Q: The target is a polyketide cyclase from Bacillaceae.

Target sequence: MSQIFTETVTINAPLEEVWNYFINLEENAPNWMKGIQEMEKETTGEIHQGTNYLFHARGKRHSSTVTEFVPKAKVTLTSVQGNFQADYTYSFSSENTDYTKLTLNASCDARGMSRVFSPVIKMAIKKSDRDQVNLFKEAFLNRDQVRT

Starting minibinder: MVFIEDVIRFMKGLLKNEKFQKFFQEKRKELRGYPKVYEEFIREREGFVAMAEAAADIDEDEELTDEEVEEVYEEFREILRRAMQ

In silico complex, binder last:
């Protein structure tokens, strides 16, 4: 896995509120994941390691799997498309009772490709998602306005 | 979240970019003194082309800014500089 970017945002809200908004991916992910529609958890029950989500993006159906889950601390969403794998690891920590730090670490593996062309893959991923944690923060802070 | 379609659009845009084509031709000439690096460079490029062709239903190329091309170009230069030592 090649590390692509790490981005951090501070959100002026308690950790539990930020976490609960994040893990409700079916309702909330379309508000902050650019280009995603119809996010659906494949199985019933609470999110856990192994939970698979189905969604539409870029005119196609996609899936992501929760490959790492530490309650109120960490979630990794893994997407595989042929030989292409992307791991998005979201880490949550409390700076104090009123502030949450959210960090996104994005990494990628494109099997059989491009030790020389890895800059192309890195740039495409950065262009797509380096702003995602800022979009999450804005969606979270405006959550009541979007719902009304 | 990144999708393979986004990567492919960016790759198609880069492969068509004149500045990148010139860079590639200059490096191809330079790499002839390093045959193992040259063979790897050609094979990886052909893998990108094959991946882009396999996704033929993606019919729009990404328009690249000069800054995006320069950033990719500088990362390529660094990787190749290390490989040629």
């Amino acid at each position: 896995m090649s590390q692509i970017f790490t981005e951090t945002v501070t959100i002026n809200a308690p950790l539990e509120e930020v976490w609960n908004y994040f893990i409700n991916l079916e309702e909330n992910a379309p508000n902050w994941m650019k280009g995603i529609q119809e996010m659906e958890k494949e199985t019933t029950g609470e999110i856990h390691q192994g939970t698979n989500y189905l969604f539409h993006a870029r005119g196609k159906r996609h899936s992501s799997t929760v490959t790492e889950f530490v309650p109120k601390a960490k979630v990794t969403l893994t997407s595989v498309q042929g030989n292409f794998q992307a791991d998005y690891t979201y880490s949550f920590s409390s700076e104090n009772t009123d502030y949450t730090k959210l960090t996104l670490n994005a990494s990628c593996d494109a099997r059989g490709m491009s030790r020389v062309f890895s800059p192309v893959i890195k740039m495409a991923i950065k262009k797509s998602d380096r702003d995602q944690v800022n979009l999450f923060k804005e969606a979270f802070l405006n959550r009541d306005q979007v719902r009304t | 979240m990144v999708f393979i379609e986004d990567v492919i659009r960016f790759m198609k845009g880069l492969l068509k970019n004149e500045k990148f084509q010139k860079f590639f031709q200059e490096k191809r000439k330079e790499l002839r003194g390093y045959p193992k690096v040259y063979e790897e460079f050609i094979r990886e490029r052909e893998g990108f082309v094959a991946m882009a062709e396999a996704a033929a239903d993606i019919d729009e190329d990404e328009e690249l800014t000069d800054e995006e091309v320069e950033e990719v170009y500088e990362e390529f230069r660094e990787i190749l500089r290390r490989a040629m030592q």

A: All structures and outcomes here are computed predictions, with no experimental check behind them.

Q: What does E40Q+I79W do to the binder?

A: It is predicted to be tolerated. Binder Gln40 reaches target Val116, whereas Glu40 has no lasting contact, and Trp79 trades target Pro119 for Val116. Gathering around that valine brings no evident benefit, so the starting design remains the template.

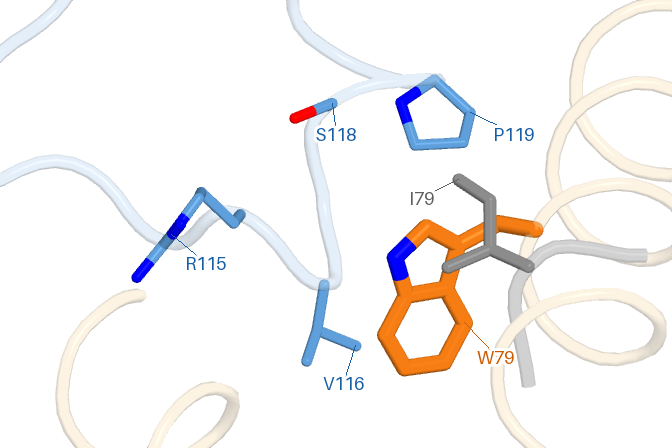
I79W near target Val116 and Pro119, with the old side chain gray, the new one orange and target residues blue. Throughout, dashed lines are the polar contacts of just the one model drawn; the text follows the consensus of the predictions, so the two can differ.

Q: And E40D?

A: The score is essentially unchanged. Neither acid holds a steady contact with the target from this spot in helix 3, which probably explains why its length matters little.

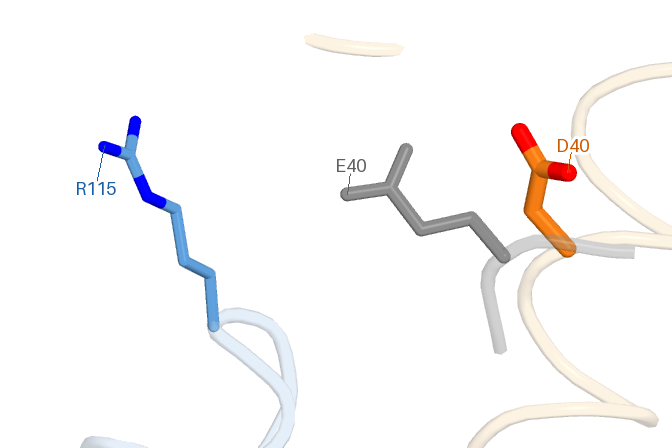
E40D beside target Arg115.

Q: What about F3T, in the N-terminal loop?

A: This mutant is expected to be a stronger binder and becomes the template. Phe3 lies against target Ile36, Phe55, Ala57, Arg58 and His62, while Thr3 keeps only His62. However, binder Met1 gains target Tyr88, and binder Glu5 hydrogen-bonds to His62, although salt bridges to target Lys60 and Arg58 disappear. The smaller residue may let its neighbors settle better.

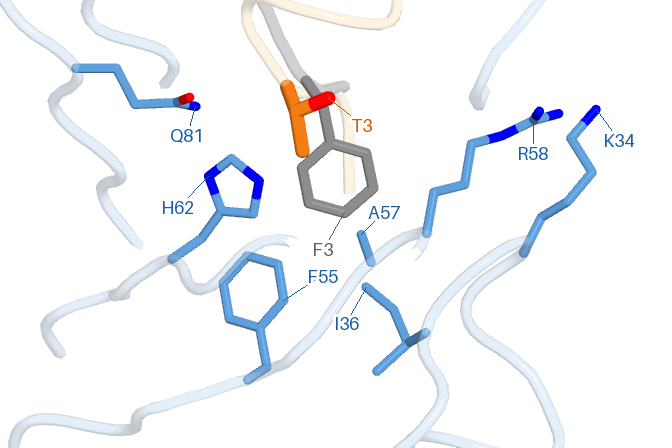
F3T among target Ile36, Phe55, Ala57, Arg58 and His62.

Q: How does R9A+I79F compare?

A: It scores about level with the template and is not kept. Ala9 removes a positive charge near target Arg58, which regains its salt bridge with binder Asp6, and Phe79 shifts from target Pro119 to Val116. Relieving the repulsion looks helpful, but the pair shows no net gain.

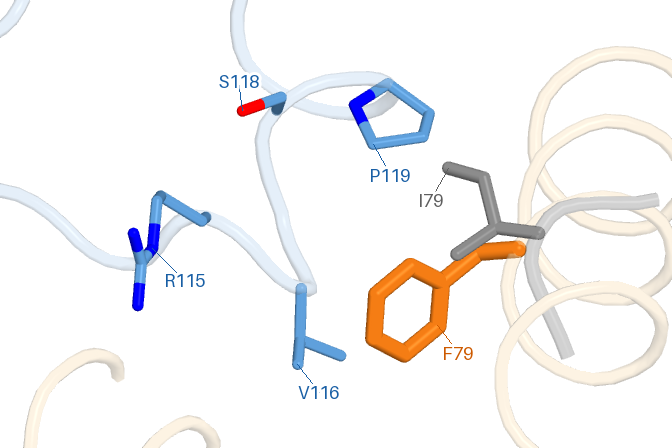
I79F near target Val116 and Pro119.

Q: What happens with E62Q?

A: The mutation is computed to be neutral. This binder loop residue still rests against target Lys127 but loses the salt bridge, suggesting that this charge pair is dispensable. The template keeps Glu62.

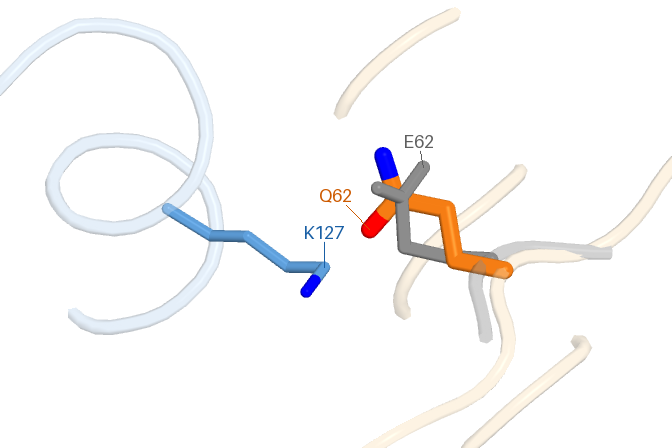
E62Q beside target Lys127.

Q: And L14M, in helix 1?

A: It is predicted to be tolerated, without displacing the template. Leucine and methionine are similarly sized and hydrophobic, and both touch target Val120. Binder Leu64 loses contact with target Lys127 at no apparent cost.

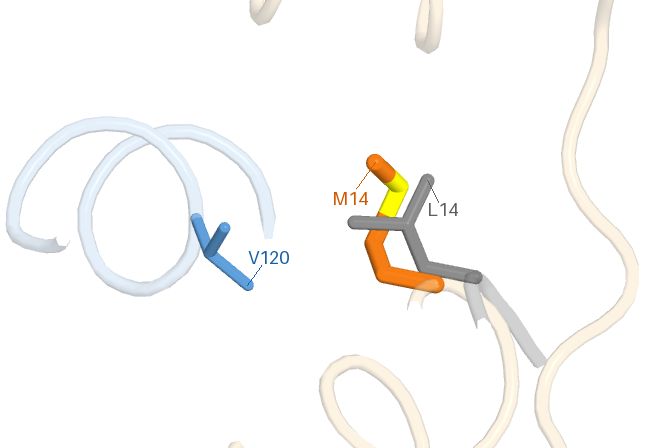
L14M beside target Val120.

Q: What does F10V do in the same helix?

A: This mutant is predicted to bind far more tightly and is the new template. Val10 retains target Val120, Met123 and Ala124, giving up Lys127. Elsewhere, binder Val2 gains target Ala124, and binder Met11 and Phe24 reach target Phe117, while binder Phe48 leaves Val120. Plausibly the ring is too bulky against this target helix, and a compact side chain lets the surrounding surfaces close together.

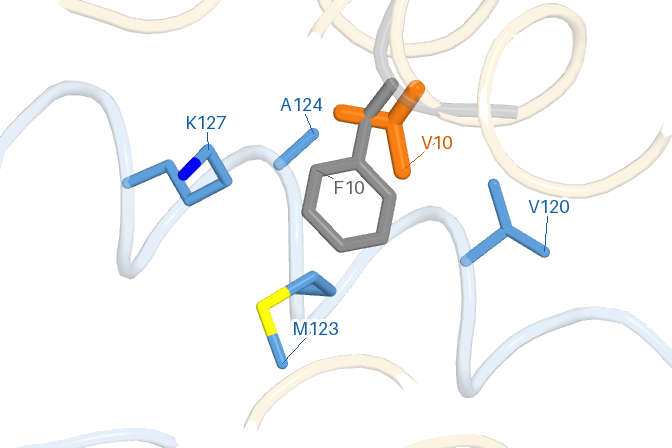
F10V facing target Val120, Met123, Ala124 and Lys127.

Q: How does E44I+F48M fare?

A: It is superior by the score, and both helix 3 mutations carry forward. Glu44 lies against target Met113, Val116 and Phe117, whereas Ile44 touches just Val116. Met48 preserves the contact with Phe117, which gains binder Met51 and loses binder Phe24 and Arg45. Removing a charge from a hydrophobic patch may help, but neither mutation can be credited alone.

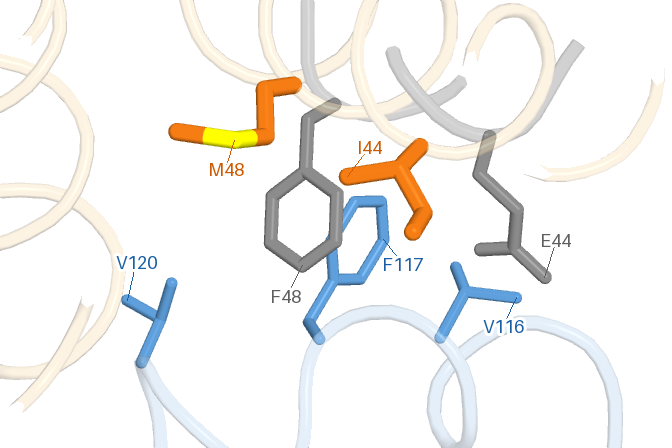
E44I+F48M near target Val116, Phe117 and Val120, with the old binder laid onto the new pose.

Q: What about E75D, in helix 4?

A: Predicted binding hardly changes, so Glu75 stays. The shorter aspartate still touches target Pro119 but loses the salt bridge to target Lys122, which seems to contribute little.

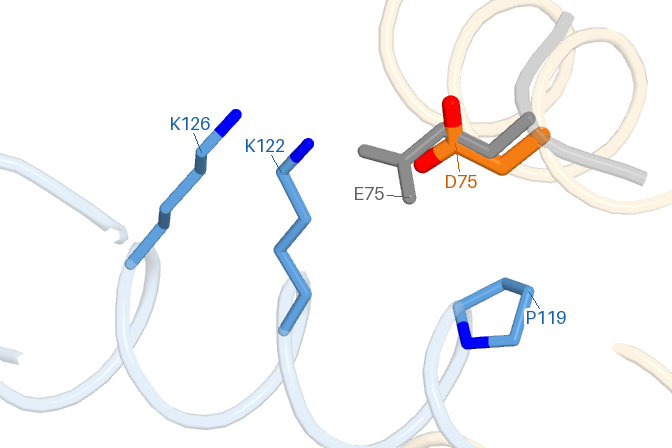
E75D near target Pro119, Lys122 and Lys126.

Q: And T3Y+I44Q?

A: The pair is computed to be unfavorable and is dropped. Tyr3 adds target Ala57 and Gln81 to the Phe55 and His62 that Thr3 now touches. Salt bridges to target Arg58 and Lys60 return, but binder Met1 loses target Met33. Gln44 still meets target Val116, now with a polar side chain. An aromatic ring at position 3 may again hinder the loop, though either mutation could be responsible.

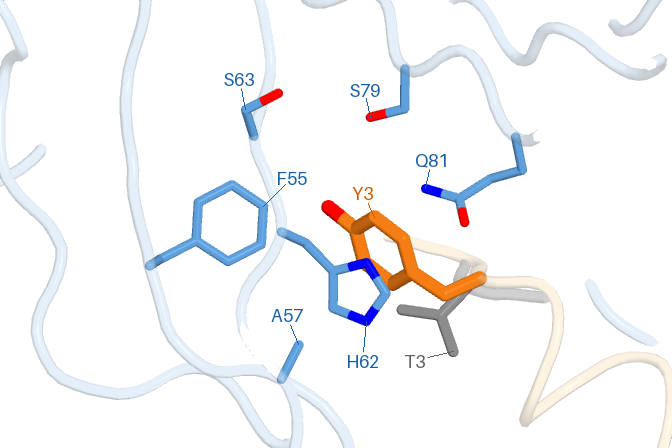
T3Y among target Phe55, Ala57, His62 and Gln81.

Q: What comes of V10I+G47A?

A: It roughly ties with the template, which stays. Ile10 touches target Val120, Met123 and Ala124 just as valine does, so there appears to be room for one more carbon. Ala47 rests on target Phe117, which glycine only grazes, while binder Thr3 loses target Phe55.

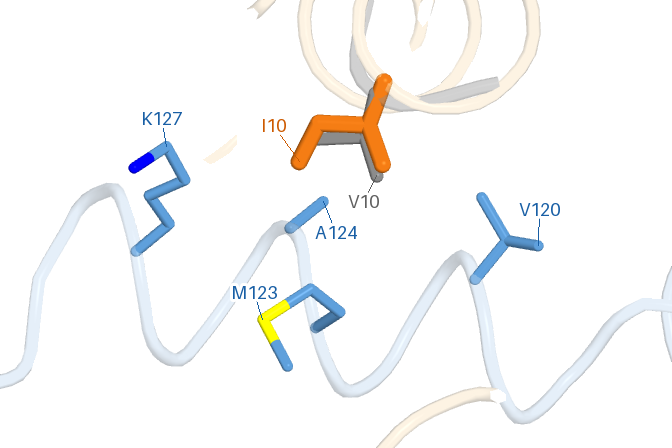
V10I facing target Val120, Met123 and Ala124.

Q: How about Y73Q+F76Y?

A: This helix 4 pair is predicted to be advantageous and joins the template. Tyr76 keeps phenylalanine's packing against target Pro119 and Val120 and adds a hydrogen bond to the backbone of target Val116. Binder position 73 has no stable target contact either way. The new hydroxyl is thus the likelier explanation, although no mutant isolates it.

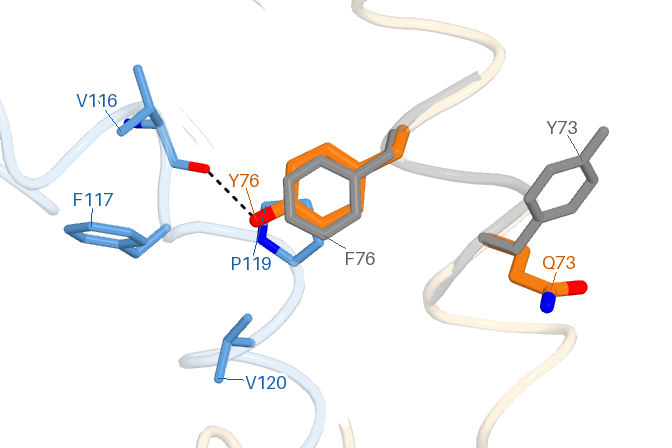
Y73Q+F76Y with target Val116, Phe117, Pro119 and Val120.

Q: What is the effect of V2E+I44M?

A: It is expected to be a much weaker binder and is discarded. Glu2 keeps valine's backbone hydrogen bonds to target Tyr88 and Asp129 and its contact with target Ile125. But it loses target Phe84 and Ala124, as does binder Val7. Met44 still touches target Val116. The probable cause is a carboxylate in a hydrophobic site beside an aspartate, though Met44 may contribute.

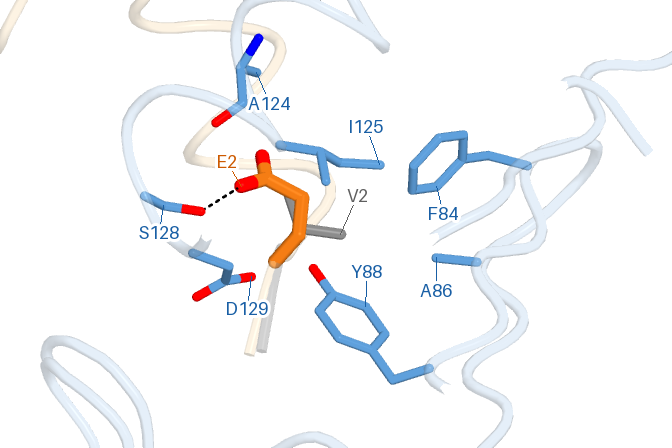
V2E among target Phe84, Tyr88, Ala124, Ile125 and Asp129.

Q: And M1R+I44W?

A: This mutant is inferior by the score, so the template stands. Met1 nestles among target Met33, Phe55, Leu77 and Tyr88, while Arg1 retains only Met33 and loses the backbone hydrogen bond to target Asp129. Binder Val2 also loses its bond to Tyr88, although binder Asp6 gains one to target Ser128. Trp44 stays on target Val116. A charge seems ill suited to methionine's greasy pocket, but the tryptophan's effect cannot be separated.

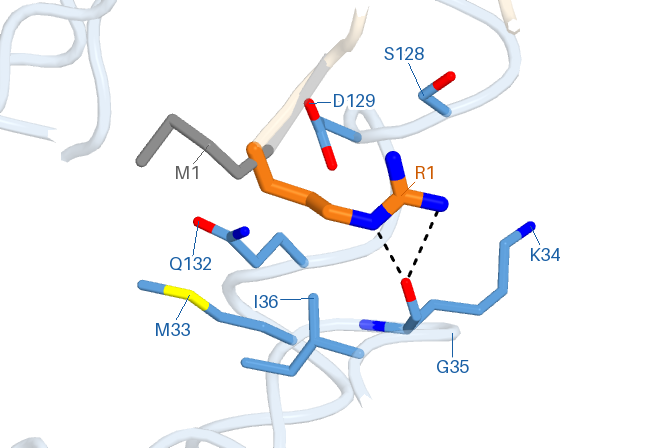
M1R near target Met33, Ile36, Ser128 and Asp129.

Q: Where does I4W+E75L land?

A: It is predicted to be tolerated but is not adopted. Like isoleucine, Trp4 touches target Phe84 and bonds to target Gln81 through the backbone, which needs no particular side chain. Leu75 keeps target Pro119 without the salt bridge to target Lys122, again suggesting that the bridge is optional.

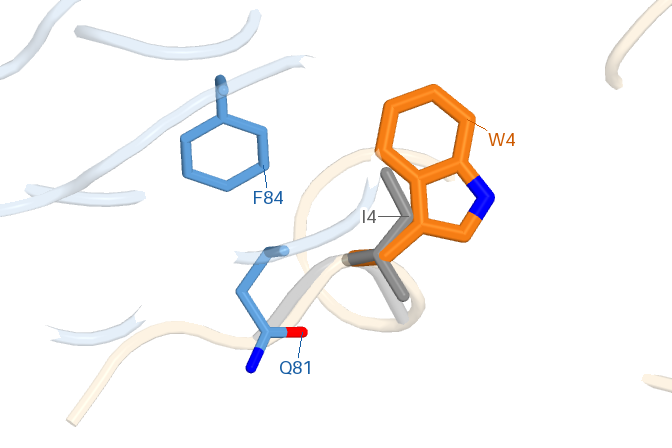
I4W beside target Gln81 and Phe84.

Q: What about Q25E, in helix 2?

A: The change is computed to be neutral, leaving the template as it is. Neither residue engages the target steadily. Binder Met1 loses target Leu77 and binder Thr3 loses target Phe55, shifts with no obvious link to this position.

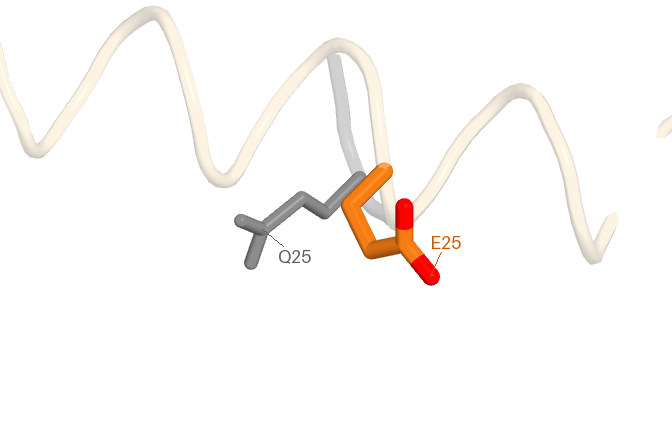
Q25E, with no target residue close enough to draw.

Q: And I44V?

A: It is about equal by the score, and Ile44 stays. Isoleucine sits against target Val116, while the shorter valine only brushes Val116 and Phe117, so close packing here appears unnecessary.

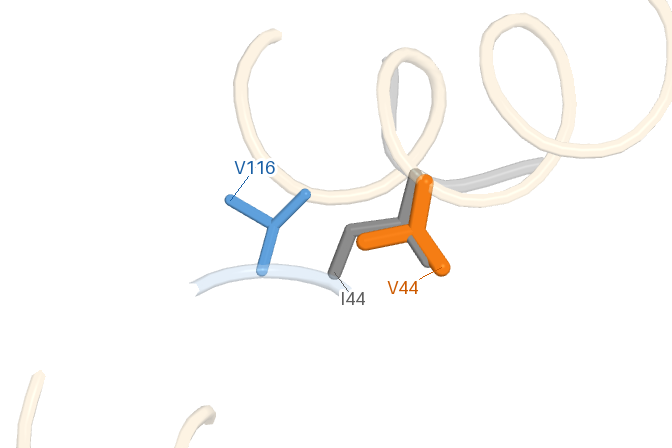
I44V beside target Val116.

Q: Which design is best overall?

A: The template carrying F3T+F10V+E44I+F48M+Y73Q+F76Y. It is predicted to bind far more tightly than the starting design, with a confidently modelled interface.

Its sequence: MVTIEDVIRVMKGLLKNEKFQKFFQEKRKELRGYPKVYEEFIRIREGMVAMAEAAADIDEDEELTDEEVEEVQEEYREILRRAMQ

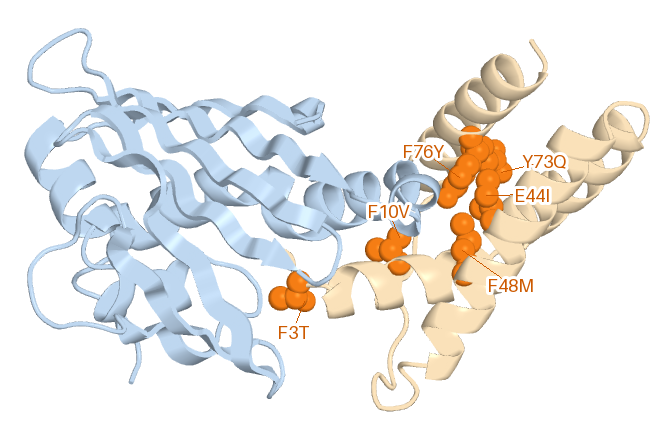
The final complex, with the target pale blue, the binder pale orange and side chains that differ from the start as orange spheres.

Q: What does this target want from a binder?

A: The predictions favor a hydrophobic N-terminal anchor. Binder Met1 fills the pocket of target Met33, Phe55, Leu77 and Tyr88, binder Val2 meets target Phe84, Ala124 and Ile125, and the binder's first residues bond through their backbone to target Tyr88, Asp129 and Gln81. At binder position 3, small threonine is preferred.

Along the target helix, they favor compact valine or isoleucine at binder position 10, nonpolar residues at binder positions 44 and 48 against target Val116 and Phe117, and probably tyrosine at 76 for both packing and a hydrogen bond. Binder glutamates pair with the target's lysines, though the bridges from Glu62 and Glu75 each seem expendable.

The predictions argue against aromatic bulk at binder positions 3 and 10 and, on the evidence of paired mutations, against charges at 1 and 2. A side chain that touches more of this target is not necessarily a better fit.